# Fitting a nanobody to a cupin barrel protein

A surface that mixes charged, polar and oily groups poses an awkward problem: a binder gains by covering the oily ones, but pays for any polar group it strips of water and leaves unpartnered. The target here, a Cupin 2 conserved barrel domain-containing protein from Alphaproteobacteria, presents such a mixture across helices, strands and loops. All structures and binding changes below are computed predictions, not experimental observations.

Target sequence: MSDNETQRPRFEIFRGADAPTLEECGCMTYEGDAPNLAAMQPRFAEATQARGEYNDVPYRRPGMSLARLWFKSGFPLPLHTHDCECLYYIVAGSVRMGSETLGAGDGFYVGADVPYSYTAGPEGVEILEFRNTDSFNIKVKDKPVEAWEKTVEVMRDASSRWDGENPPVRKMPEKV

Starting nanobody: EVQLVESGGGLVQAGGSLRLSCVASGIIKLKYKMAWYRQPPGNERDWVATIKILDFTYADSVKGRFTVSRDNAKNTLYLQMNSLEPEDTATYYCWDPGRDIWGQGTLVTVSS

Residues are numbered sequentially along each chain, not by an antibody scheme. Each step changes the nanobody and is compared with the parent sequence, the best design up to that point. The starting design has no reliably predicted placement on the target.

## The three binding loops

The first step, L30K/G98Y, scores about level with the parent sequence. It puts a charge in CDR1 and an aromatic ring in CDR3, but the complex remains undefined, so neither can be assigned a contact. The changes are dropped.

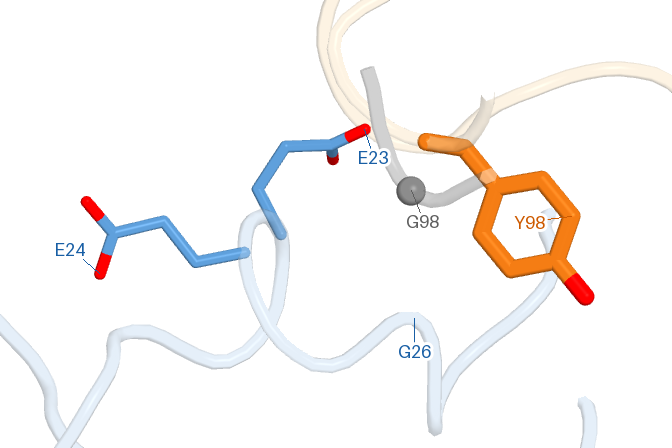
G98Y near target E23, E24 and G26, with the old side chain gray, the new one orange and target residues blue. Dashes in these pictures mark polar contacts in a single prediction; only those that persist from model to model count as bonds in the text.

P97M/G98H also leaves predicted binding essentially unchanged. Replacing proline and glycine should alter the conformations open to CDR3, yet no dependable binding mode emerges, and the parent sequence stays.

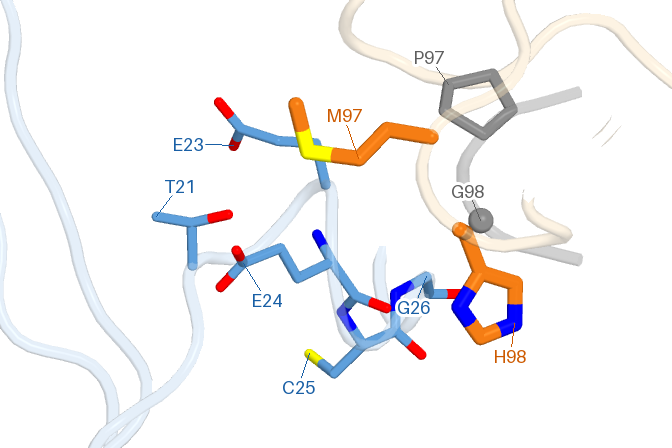
P97M/G98H with target T21, E23, E24, C25 and G26.

In CDR2, F56Y is neither favored nor disfavored by the calculation. The added hydroxyl does not settle the nanobody on the target, and it is not kept.

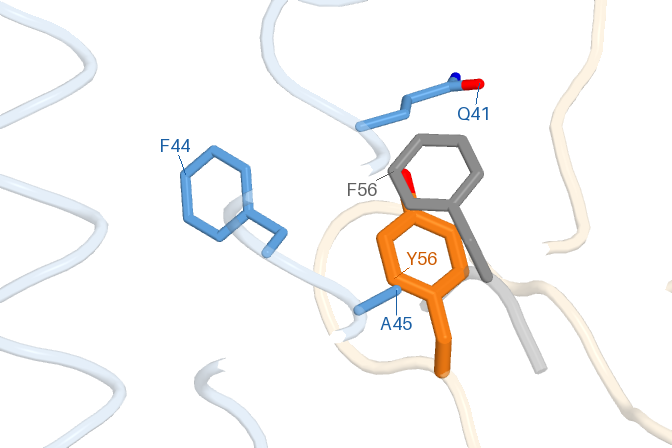
F56Y beside target Q41, F44 and A45.

Y32S makes no appreciable difference to the prediction and is set aside. It removes a ring from CDR1, but with no defined interface to disrupt, the tie says little about whether that ring is useful.

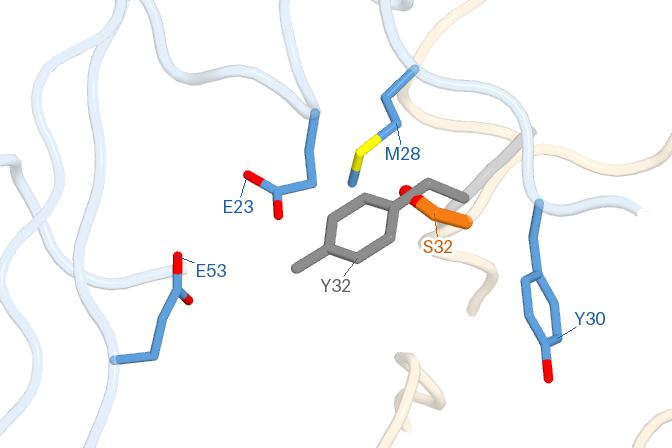
Y32S with target E23, M28, Y30 and E53.

## The target's strand and helices

L30F/F56W is predicted to strengthen binding and becomes the parent sequence. The nanobody now has a defined position. Its F30 forms a backbone-to-backbone hydrogen bond with Y30 in a target strand, while its W56 rests against Q41 and F44 in a target helix. The broad indole plausibly covers that surface better than phenylalanine or tyrosine, and F30 may help shape CDR1. Neither change is made alone, so the credit cannot be divided.

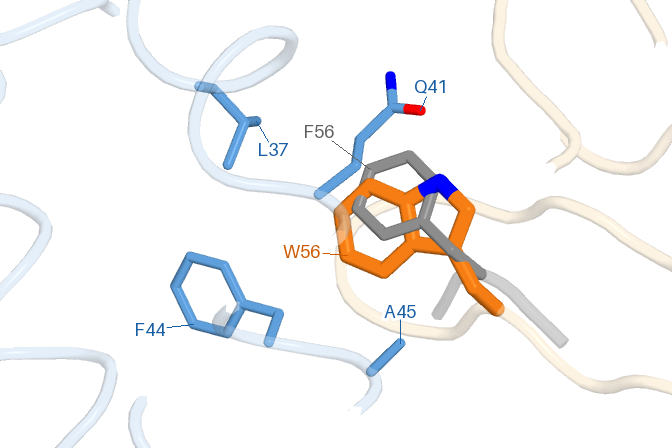
F56W against target L37, Q41, F44 and A45.

F30Y/Y32D scores far below this parent sequence, and the placement becomes uncertain again. Binder Y32 had packed against target E23 and M28, with a backbone hydrogen bond to M28. Aspartate removes the ring and would bring a negative charge near E23, a likely penalty, though the change at position 30 may contribute too.

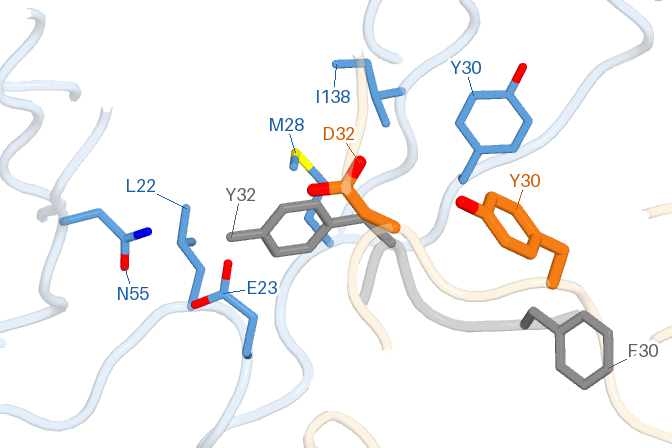
F30Y/Y32D with target L22, E23, M28, Y30, N55 and I138.

The calculation disfavors L54M/G98N, which also leaves the complex unresolved. In the parent sequence, binder L54 sits among target L37, F44, P78 and M155, and binder G98 makes a backbone hydrogen bond to target E23. Flexible methionine may fill the nonpolar pocket less well than branched leucine, or asparagine may disturb a backbone shape that glycine adopts easily.

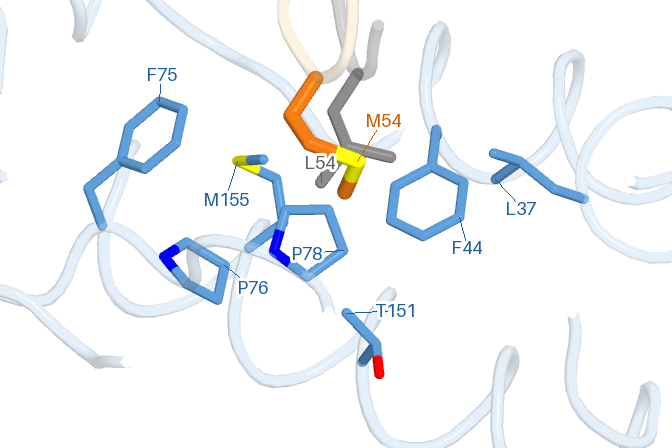
L54M among target L37, F44, F75, P76, P78, T151 and M155.

F30Y on its own is predicted to weaken binding, and the defined placement is lost. The contact seen for binder F30 runs through its backbone, which tyrosine shares, so the contacts do not explain this result. The hydroxyl may crowd its surroundings or be costly to bury. The larger drop with F30Y/Y32D suggests that the aspartate carries its own penalty.

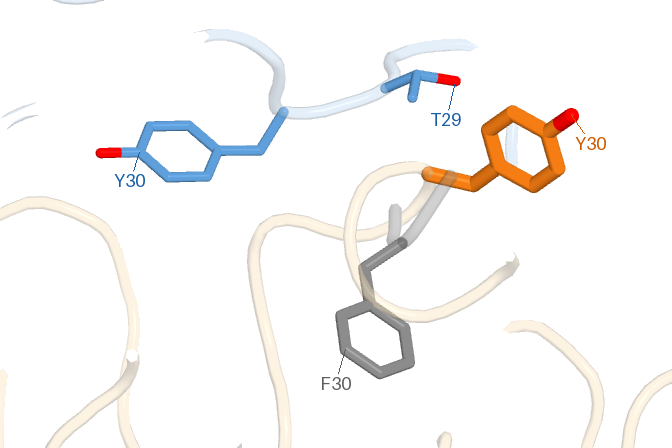
F30Y beside target T29 and Y30.

L54A/G98F is strongly disfavored, with no dependable model of the complex. Alanine is too short to fill the space that binder L54 occupied, and phenylalanine adds bulk where binder G98 approached the backbone of target E23. Either could account for the loss.

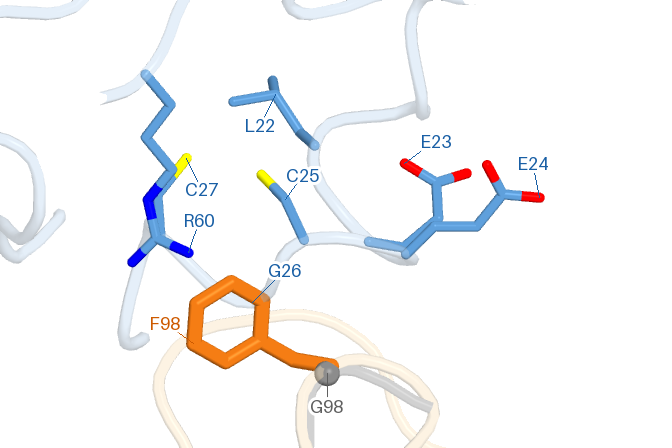
G98F, laid onto the earlier design's pose, with target L22 through C27 and R60.

I51F/G98R likewise scores well below the parent sequence and leaves the placement in doubt. Binder I51 only grazed target Q41, so a larger ring might disturb the nanobody's own packing. Arginine at 98 might seem suited to the nearby target glutamates, but the original contact there is between backbones. All three replacements of G98 in a placed parent sequence accompany losses, which suggests keeping glycine, although none is tested alone.

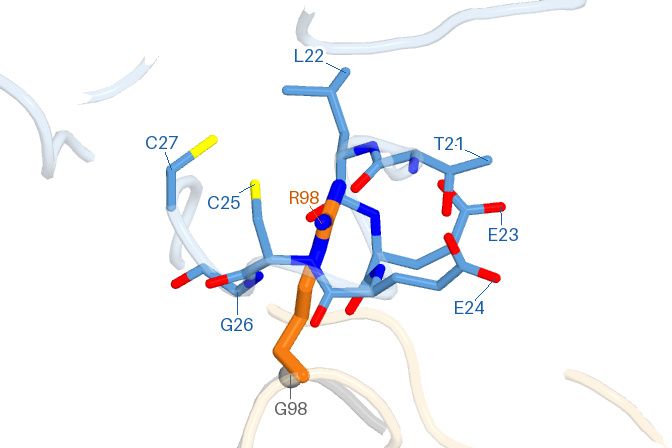
G98R, laid onto the earlier design's pose, with target T21 through C27.

## The loop around target R51

D55R is predicted to strengthen binding greatly and is carried forward. Binder D55 had no consistent contact. The arginine reaches a target loop, hydrogen bonds to the backbone of Q49 and lies against R51. That brings two positive charges together, but arginine's long chain and flat guanidinium can pack while donating hydrogen bonds, which apparently outweighs the repulsion.

Other contacts appear as well. Binder L54 now meets target W148, the backbone of binder W56 hydrogen bonds to target Q49, and binder K63 touches Q49. Part of the gain may therefore come from a better seating of CDR2 as a whole.

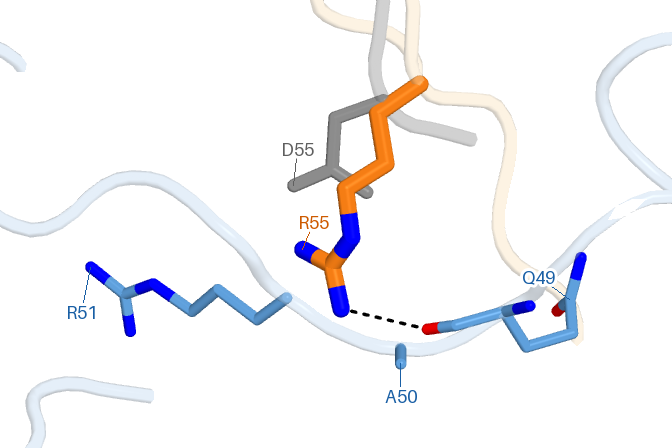
D55R with target Q49, A50 and R51.

## CDR1 and its neighbors along the strand

Y32F scores above the parent sequence and replaces it. The binder's ring still packs against target L22, E23 and M28 and keeps the backbone hydrogen bond to M28, while losing the tyrosine's hydrogen bond to E23. The hydroxyl may have cost more in lost hydration than its bond repaid. Elsewhere, binder R55 and W56 lose their hydrogen bonds to target Q49, and R55 no longer holds its charge close to target R51, so the benefit need not be entirely local.

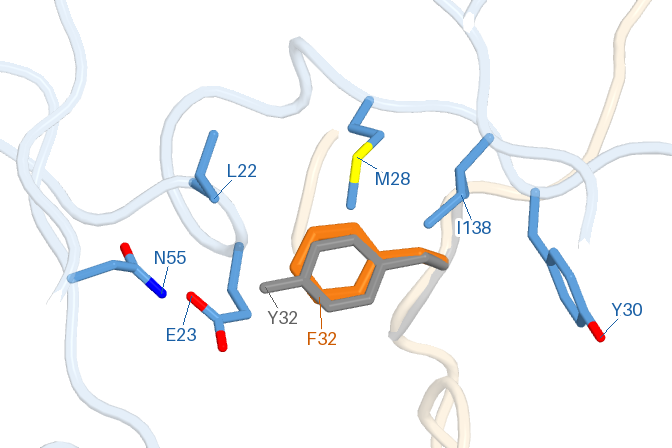
Y32F with target L22, E23, M28, Y30, N55 and I138.

K33R/I53L is predicted to weaken binding sharply, conservative as both changes are. Binder R33 still touches target E23 but lacks the lysine's hydrogen bond to the backbone of target V176. At binder position 53, leucine stays on target Y30 but trades I138 for P78 and V140.

The effects spread: binder F32 loses target L22, binder L54 loses target W148, and binder N72 loses its backbone hydrogen bond to target D33. Extra bulk at 33 or shifted branching at 53 may unseat both loops.

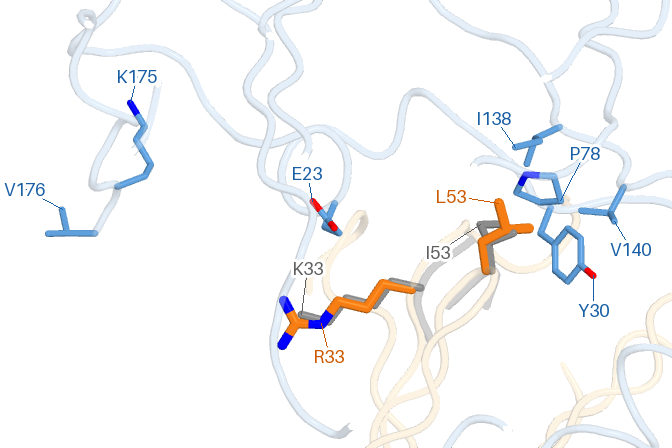
K33R/I53L with target E23, Y30, P78, I138, V140, K175 and V176.

F30Y/K31F/G98D falls far below the parent sequence in the calculation, and no reliable placement survives. Binder K31 had packed on target G26 and hydrogen bonded to its backbone and to target T29; a phenylalanine side chain can make neither bond. Aspartate at 98 would also put a negative charge near target E23. With F30Y already disfavored alone, the share of the other two changes is unclear.

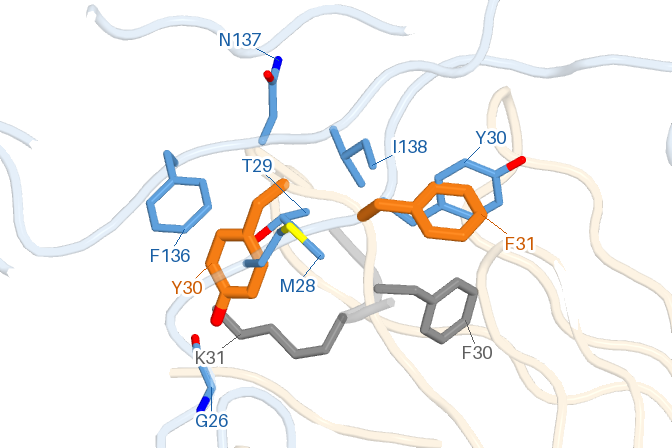
F30Y/K31F, laid onto the earlier design's pose, with target G26, M28, T29, Y30, F136, N137 and I138.

K29H/K31S/K33A is favored by the calculation and is kept. Binder H29 retains the lysine's packing on target T29 and E31 and adds a hydrogen bond to E31. Binder S31 gives up the bonds to target G26 and T29 and only brushes the strand. Binder A33 still touches target E23, without the bond to V176, and binder K52 now packs on E23 too.

Those lysine hydrogen bonds are evidently dispensable in this combination, so their loss is a weak explanation for the two preceding results. Shorter side chains may let CDR1 settle more easily, though no single change can be credited.

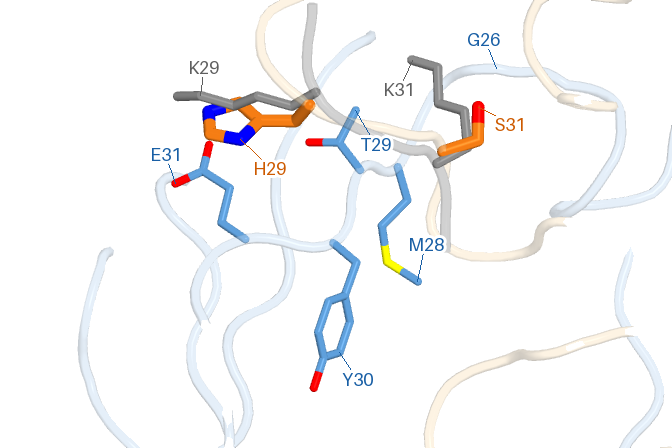
K29H/K31S along target G26, M28, T29, Y30 and E31.

## The assembled interface

This last design is the best overall. It carries K29H/L30F/K31S/Y32F/K33A/D55R/F56W, scores far above the start and has a confidently predicted interface.

Final nanobody: EVQLVESGGGLVQAGGSLRLSCVASGIIHFSFAMAWYRQPPGNERDWVATIKILRWTYADSVKGRFTVSRDNAKNTLYLQMNSLEPEDTATYYCWDPGRDIWGQGTLVTVSS

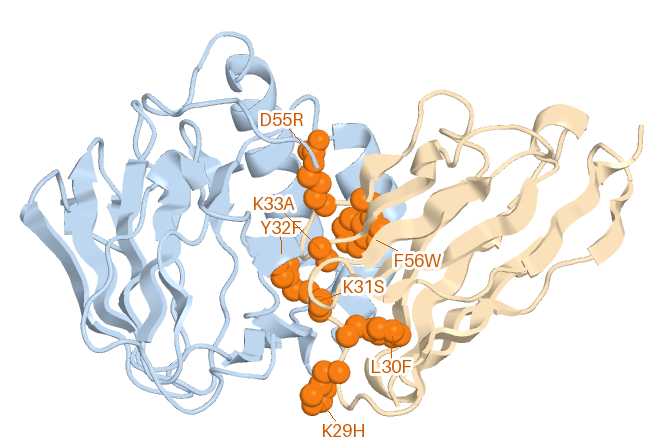
The final complex, with the target pale blue, the nanobody pale orange and side chains that differ from the start as orange spheres.

The predictions favor a CDR1 that pairs its backbone with target M28 and Y30. Binder positions 30 and 32 each do better with phenylalanine than tyrosine, with the ring at 32 covering target L22, E23 and M28. Histidine at 29, bonded to target E31, works together with small residues at 31 and 33.

In CDR2, the favored arrangement has I53 on target Y30 and I138, L54 in the pocket of target L37, F44, P78, W148 and M155, and W56 across target L37, Q41 and F44. Arginine at 55 gives the clearest gain from a single change; in the final model it packs on target R51 and bonds to the backbone of A50.

Around this core, binder K52 forms salt bridges with target E23 and E53, binder Y58 bonds to target Q41, and binder G98 meets the backbone of target E23. Framework residues R70, N72 and A73 add contacts along target Y30, G32 and D33.

The predictions argue most directly against tyrosine at 30 and 32 and aspartate at 55. On the weaker evidence of combined changes, they also discourage aspartate at 32, bulky replacements at 31, 33 and 51, reshaping I53 or L54, and any side chain at 98.